# Tuning a minibinder against the ribonuclease P protein

The target was the ribonuclease P protein component from Rhodobacterales.

Target sequence: MIKAPLLKPAALCPDAAGLLRIKDRPDFLRAARARKQPSPAFLLQARRRAETEPWPAEAIRVGFTCSKKVGNAVARNRAKRRLREIARLCLPHLGKPGWDYVLIGKAGATATRDFTRLQDDLRDALTRIHTSRRRGPPPDPAGAPQP

Starting binder sequence: MSEEEIEEEYQEIMYELYFEFVDEAEELLKENPLSEKGKAYYQEILQEGFDDLDYDLEGYNFSKKDLRVLRKIVKIKKKKKRKLERKRRKLKRR

This is the structural model for those sequences.
Amino acid sequence: MIKAPLLKPAALCPDAAGLLRIKDRPDFLRAARARKQPSPAFLLQARRRAETEPWPAEAIRVGFTCSKKVGNAVARNRAKRRLREIARLCLPHLGKPGWDYVLIGKAGATATRDFTRLQDDLRDALTRIHTSRRRGPPPDPAGAPQP
Amino acid sequence: MSEEEIEEEYQEIMYELYFEFVDEAEELLKENPLSEKGKAYYQEILQEGFDDLDYDLEGYNFSKKDLRVLRKIVKIKKKKKRKLERKRRKLKRR
């Protein structure tokens, strides 16, 4: 395996809205440790990809999962379908080039919330997740070396 | 359970506890609203998930009302994180 990124074949398969799909468990794990923004019916996660990752530098990627309490496969697929639809409507315009987004379904709420409100929730979550200051590691001290 | 199945279960439990944290914090805020400054800090607490629990609330010069509410929110978050870590240890024991 080479260390410099070659683009994976899935990098050539955007959906109709131009979004790439996150399918690899390591990428879901990276997102799970990244910035979060809850909404009434789901959780949004966002992270900026490193230049070494094997995806086009400007691509917007999205993944979908659910908490365990969402239920069986039918319930999970219904929730994911609704999240996928709002992602298609919002991310091409509000997502940032080079970022990965993951939407996590919430028991009951994802499947039942009014679709227009669900869509507005994602617009609001995207605005908030990109305008807040980071609280993870402290901001770099003055004069700190860059990585 | 395989290591992959353990890790997947851990993530699902983490999301459950995160949603519980948010729900409890929002319930508190219904009766104890924050100022705009307090809300901005609350958003930062939300955005960090369980990855950072060290909050310097005194360094931000909050009003007494905001400080009391934010301390309660941080306490809720710490409680859920401790529960998450207990469940993680149980998963590793098989």

All structures and binding effects here were computed rather than measured, so they may be mistaken.

## The target's K68 and K69, and the binder's second helix

The first candidate was E9P/Q43F/E44V. In the binder's first helix, E9 formed a salt bridge with target K68. In its second, Q43 hydrogen-bonded to target Q37 and E44 rested against target R133. The variant was predicted to lose affinity, so the starting design remained the reference, the best design so far. F43 met target R128 and V44 shifted to target R134, but P9 had no steady partner, and binder E20 lost its salt bridge to target K69. Lost polar contacts or a proline straining the helix could each have been responsible.

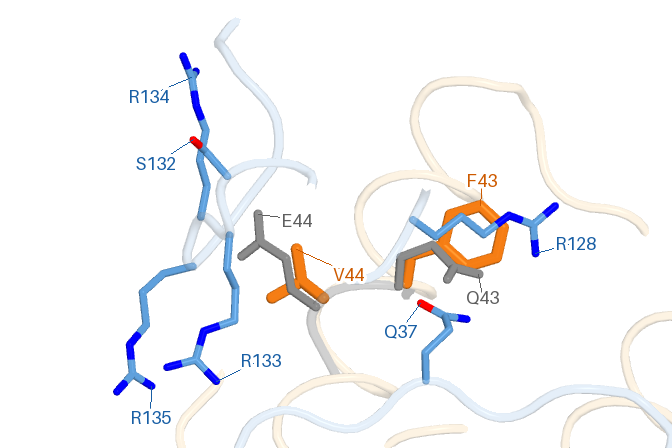
E44V and Q43F near target Q37, R128, R133 and R134, with old side chains in gray, new ones in orange and target residues in blue. The close-ups each come from a single predicted structure, whose polar contacts are dashed; some don't hold up in repeat predictions, and the text doesn't count them.

Next came E4Y/E16Y/Y41Q. Binder E4 paired with target R25 and E16 lay against target K69, while Y41, in the second helix, had no lasting target contact. Honestly, this mutant looked like a large step backward in the prediction. It could not be placed on the target with confidence, which left no new contacts to interpret.

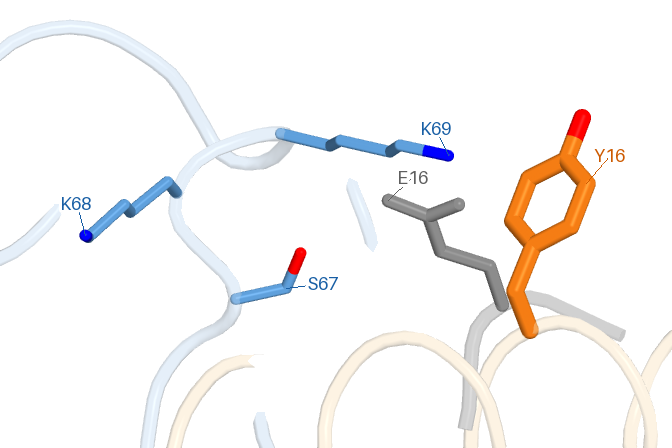
E16Y beside target S67, K68 and K69.

E12Q removed the charge from a first-helix glutamate that leaned on target K68. The takeaway was that predicted binding held steady. Q12 hydrogen-bonded to the backbone of target C66 and K68 and touched S67 and K68, while binder E20 lost its bridge to target K69. The new bonds may have offset the missing charge. The mutation was not kept.

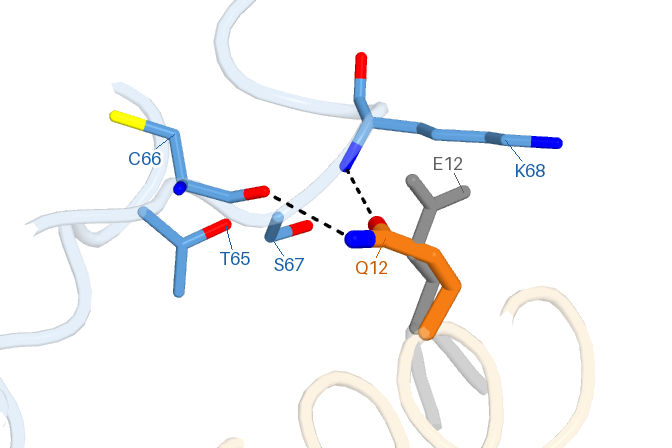
E12Q with target T65, C66, S67 and K68.

M14I/D56E changed a first-helix methionine that touched target K36 and a loop aspartate with no steady target contact. With these mutations, the reference was expected to be the better binder by far. No reliable bound arrangement emerged. Isoleucine branches close to the backbone and suits helices less well than methionine, but neither mutation was tested alone.

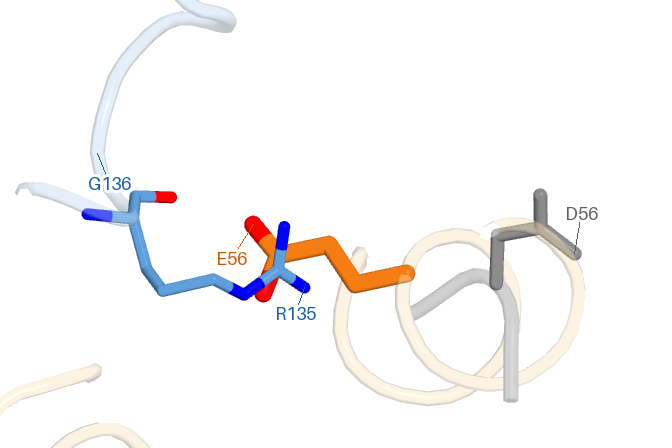
D56E near target R135 and G136, with the variant laid onto the reference's pose.

Y41Q was then tried alone, at the second-helix position that lacked a stable partner on the target. Relative to the reference, it made for a far poorer predicted binder, again with no trustworthy placement. Target contacts did not explain this, though the tyrosine may have supported the binder's own fold. This mutation could have been enough to account for the E4Y/E16Y/Y41Q result.

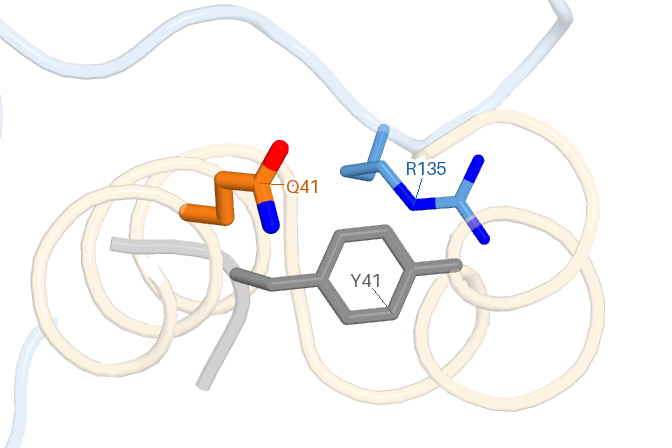
Y41Q and target R135, with the variant overlaid on the reference's pose.

E44D shortened the second-helix glutamate that rested against target R133. My read of the prediction was that it probably made no real difference, and the reference stayed. D44 held no steady target contact, suggesting that the touch on R133 had contributed little.

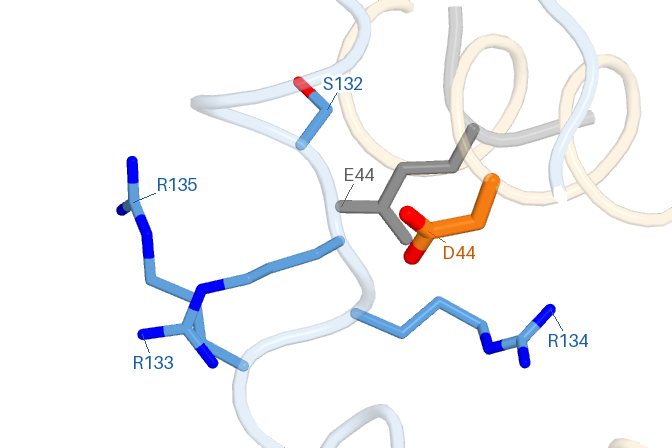
E44D beside the target loop from S132 to R135.

## The target's strands and nearby R33

Q47H altered a busy position in the second helix. Q47 lay against target R35 and K36, shared a backbone-to-backbone hydrogen bond with K36, and hydrogen-bonded to target Q37, S132 and the backbone of R128. The variant was predicted to gain affinity and became the reference. H47 kept the contact with R35 and the bonds to K36, Q37 and R128, but gave up the S132 bond and the packing against K36. Binder E20 also lost its bridge to target K69. The contacts showed no obvious gain, although a rigid ring may have held the remaining bonds with less loss of flexibility.

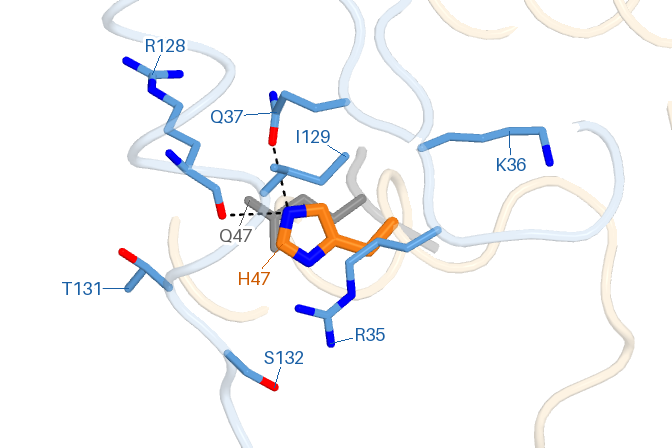
Q47H among target R35, K36, Q37, R128 and S132.

Y15L replaced a first-helix tyrosine that sat on target strand residues L43, Q45 and I104 and hydrogen-bonded to Q45. Frankly, the modelled mutant looked like a step backward. L15 touched target S67 and I104 but neither L43 nor Q45. Binder Q11, M14 and F19 also lost contacts with target A32, K36 and F42, respectively, although E16 gained a salt bridge to target K69. Leucine may have changed how the helix settled on the strands.

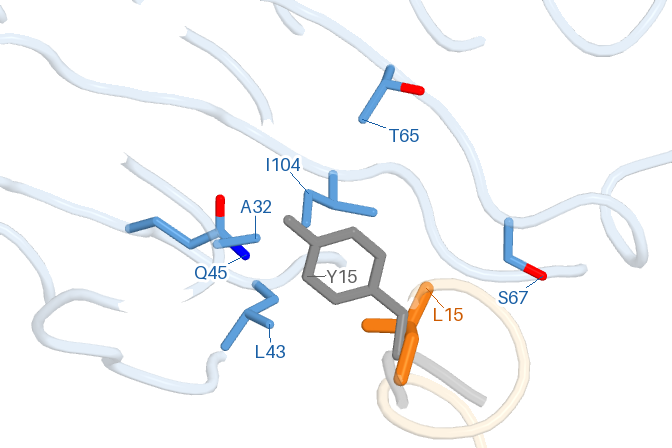
Y15L with target L43, Q45, S67 and I104.

In E16W/E44Q/Y60V, the original glutamates touched target K69 and R133, and binder loop residue Y60 only grazed target R133 and G136 through P138. The upshot was that computed binding deteriorated sharply. The variant had no dependable position on the target, so the effects of added bulk, lost negative charge and a missing tyrosine could not be separated.

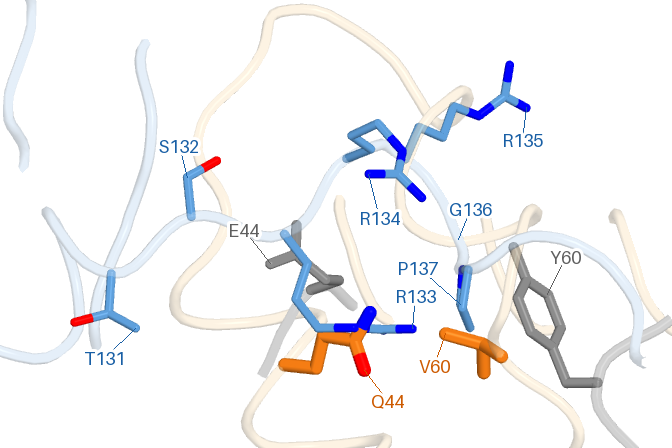
Y60V and E44Q near target residues T131 to P137, with the variant laid onto the reference's pose.

Q11L/M14E/D51E followed. In the first helix, Q11 touched target L29 and A32, and M14 touched target K36, while binder loop residue D51 just brushed target R33. With these mutations, the reference was predicted to be outperformed, and all three were carried forward. E14 and E51 both formed salt bridges with R33, and L11 lay against L29. Binder Y15 and F19 also reached target S67, and E20 regained target K69. Giving the arginine acidic partners long enough to reach it plausibly helped, though no single mutation could take the credit.

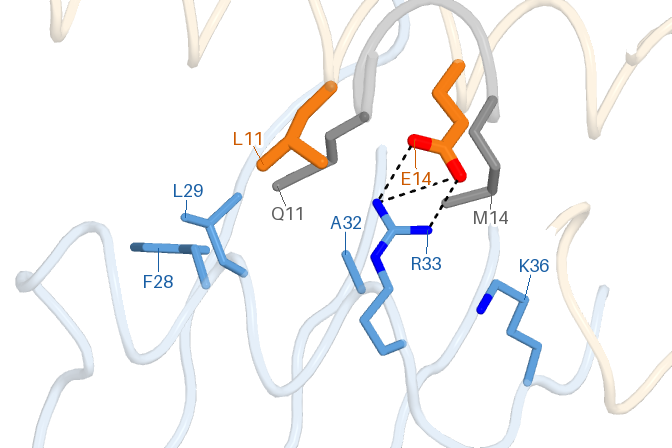
Q11L and M14E with target L29, A32, R33 and K36.

## Target R25 and the binder's first helix

E8D/F62L changed a first-helix glutamate and a loop phenylalanine, neither of which held a steady target contact in the reference. The pair made for a better predicted binder, which became the new reference. D8 formed a salt bridge with target R25, while L62 had no stable partner. Binder E12 gained a hydrogen bond to the backbone of target K68, and the recently gained contacts with target S67 and K69 dropped away. The shorter acid may have suited R25, but an indirect effect of L62 was also possible.

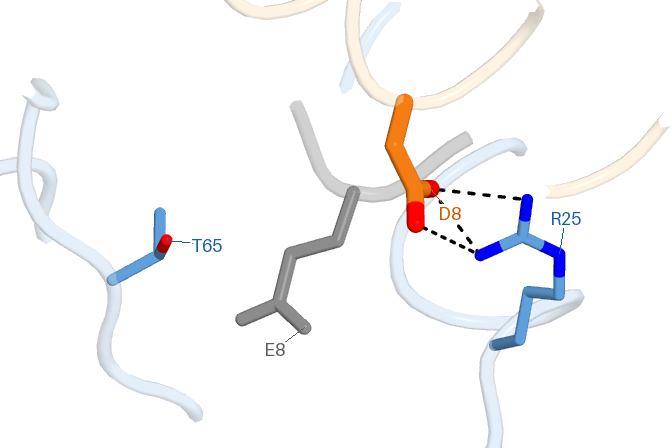
E8D with target R25 and T65.

E4D shortened another first-helix acid, which met target R25 through packing, a salt bridge and a backbone hydrogen bond. My reading was probably no real change in predicted affinity, so E4 stayed. D4 preserved those interactions, suggesting that either acid could serve. Salt bridges from binder E7 to target R25 and binder E48 to target R135 disappeared without evident cost.

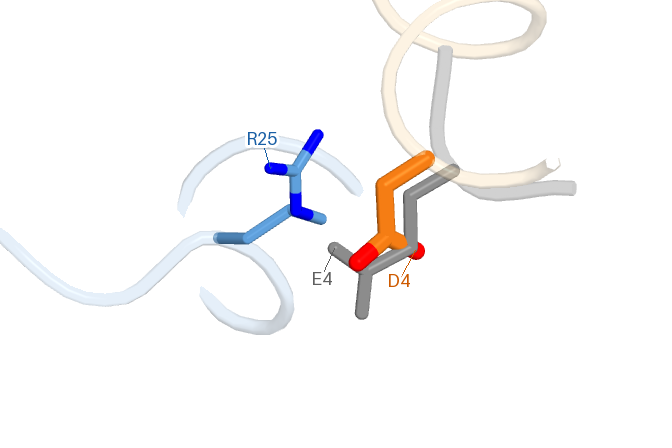
E4D beside target R25.

E4R/F19I/A40L involved that same partner of target R25, along with binder F19, which nestled among target F42, L43, I104, G105 and K106. A40, in the second helix, had no steady target contact. The variant was predicted to lose a great deal of affinity. R4 put a positive charge next to R25, I19 barely reached K106, and binder D23 lost its salt bridge to K106. L40 picked up target R133. Charge repulsion and the loss of a well-seated aromatic ring were both likely contributors, in unknown proportions.

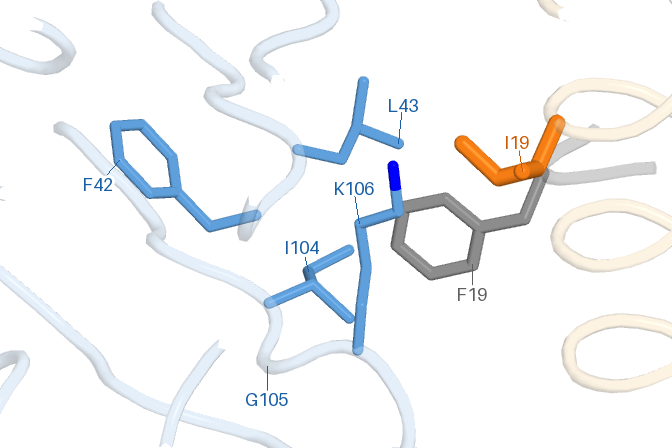
F19I with target F42, L43, I104, G105 and K106.

## Target K69 and R135

E16H replaced the first-helix glutamate lying against target K69. In all honesty, the prediction looked like a setback. H16 hardly touched the lysine, and farther away, binder E4 lost its salt bridge to target R25. A mostly neutral histidine was probably a less attractive neighbor for K69 than an acid.

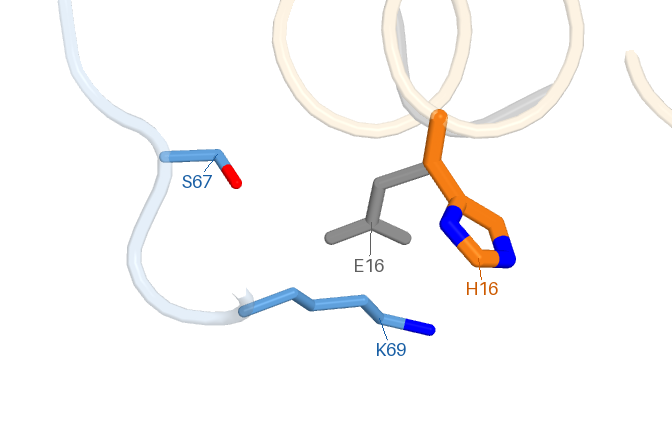
E16H near target S67 and K69.

E48K reversed the charge of a binder loop residue that formed a salt bridge with target R135. The takeaway here was that modelled binding stayed level, leaving the reference in place. K48 only skimmed target K36, and binder E4 again lost its bridge to target R25. The pairing with R135 may have been worth little because it joined two loops, where movement and water can weaken a salt bridge.

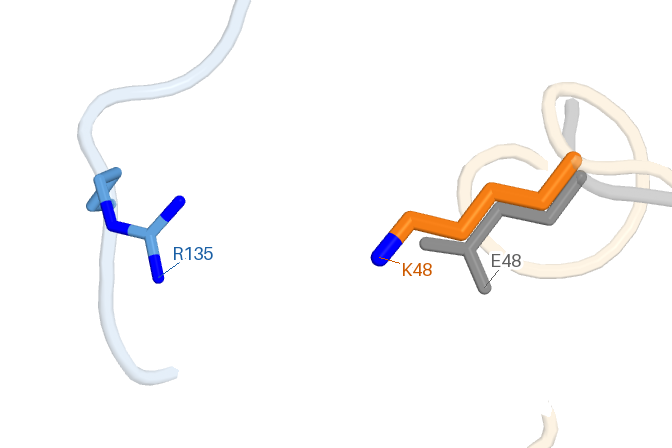
E48K with target R135.

## Around target Q45 and Q37

Y15F removed just the hydroxyl from the binder tyrosine that covered target L43, Q45 and I104 and bonded to Q45. With that change, the reference was expected to remain the better binder. F15 touched target T65 and I104, losing L43 and Q45. As with leucine, a wholly nonpolar side chain may have fitted this partly polar surface poorly.

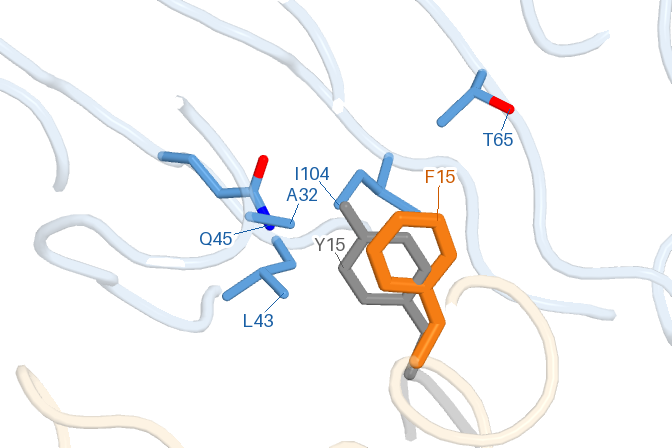
Y15F with target L43, Q45, T65 and I104.

D8E/E14M/H47Q restored three starting residues. In the reference, D8 paired with target R25, E14 paired with target R33, and H47 hydrogen-bonded to target R35, Q37 and the K36 backbone. Relative to that design, the result was a poorer predicted binder. E8 still bridged to R25, but binder E4 and E7 no longer did. M14 lost the R33 bridge and only brushed target A32 and K36, while Q47 exchanged the R35 hydrogen bond for one to target S132. This supported the three earlier mutations as a group, without singling one out.

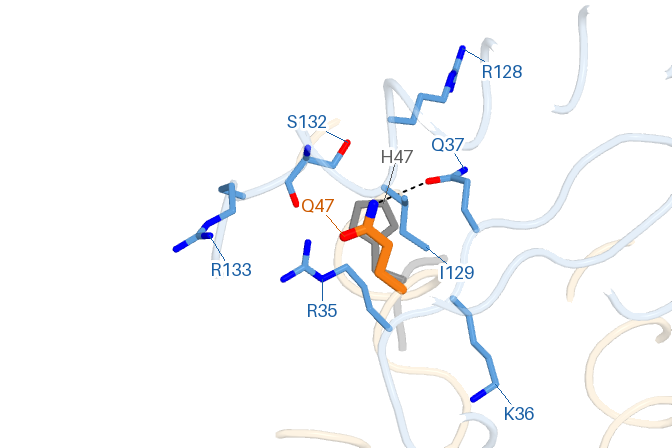
H47Q among target R35, K36, Q37 and S132.

Y15N put a small amide in place of the binder tyrosine that contacted target L43, Q45 and I104. My read on the computed affinity was probably no real difference, and the tyrosine stayed. N15 touched only I104, and binder L11 lost target A32. Losing the Q45 bond therefore could not by itself explain the leucine and phenylalanine results. Polarity may have mattered more than size here, but the contacts did not settle it.

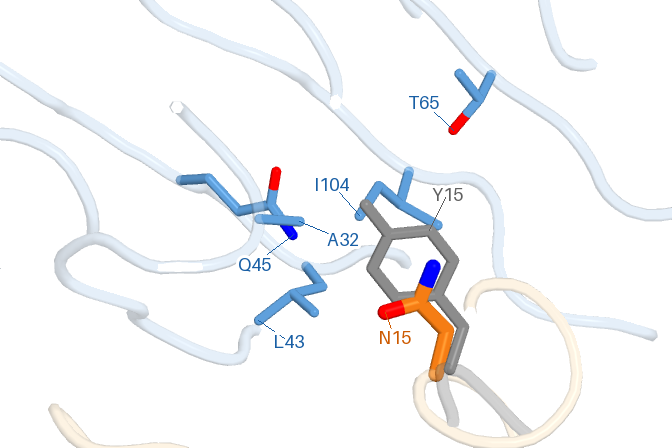
Y15N with target A32, L43, Q45 and I104.

## The whole interface

The best design carried E8D/Q11L/M14E/Q47H/D51E/F62L. It was predicted to bind far better than the start, with a confidently modelled interface.

Final binder sequence: MSEEEIEDEYLEIEYELYFEFVDEAEELLKENPLSEKGKAYYQEILHEGFEDLDYDLEGYNLSKKDLRVLRKIVKIKKKKKRKLERKRRKLKRR

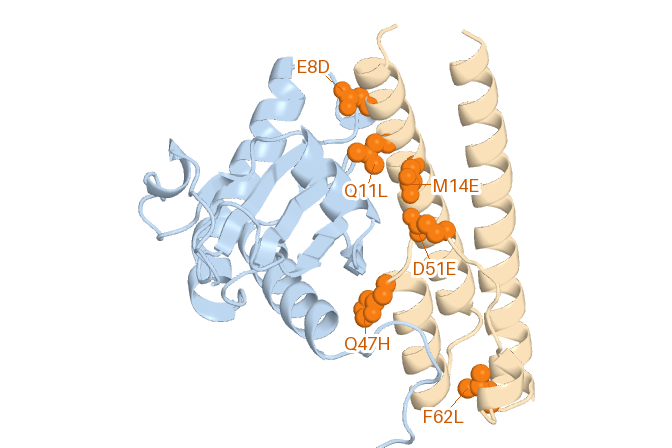
The final complex, with the target in pale blue, the binder in pale orange and side chains that differ from the start as orange spheres.

The predictions favored a binder that surrounded an aromatic center with acids matched to this positively charged target. Binder E4, E7 and D8 met target R25, with aspartate serving equally at position 4. Binder E14 and E51 met target R33, while E9, E16 and D23 faced target K68, K69 and K106. In the center, binder Y15, Y18 and F19 covered the target's strands around L43. Position 15 accepted polar tyrosine or asparagine, and histidine was preferred to glutamine at position 47, alongside target R35 to Q37. Binder positions 44 and 48 tolerated the single mutations tried.

The clearest things to avoid in the binder were leucine or phenylalanine at 15, histidine at 16, and glutamine in place of Y41, even though that tyrosine made no steady target contact. The predictions also argued against arginine at 4, proline at 9 and isoleucine at 19, though these were only seen in combination with other mutations.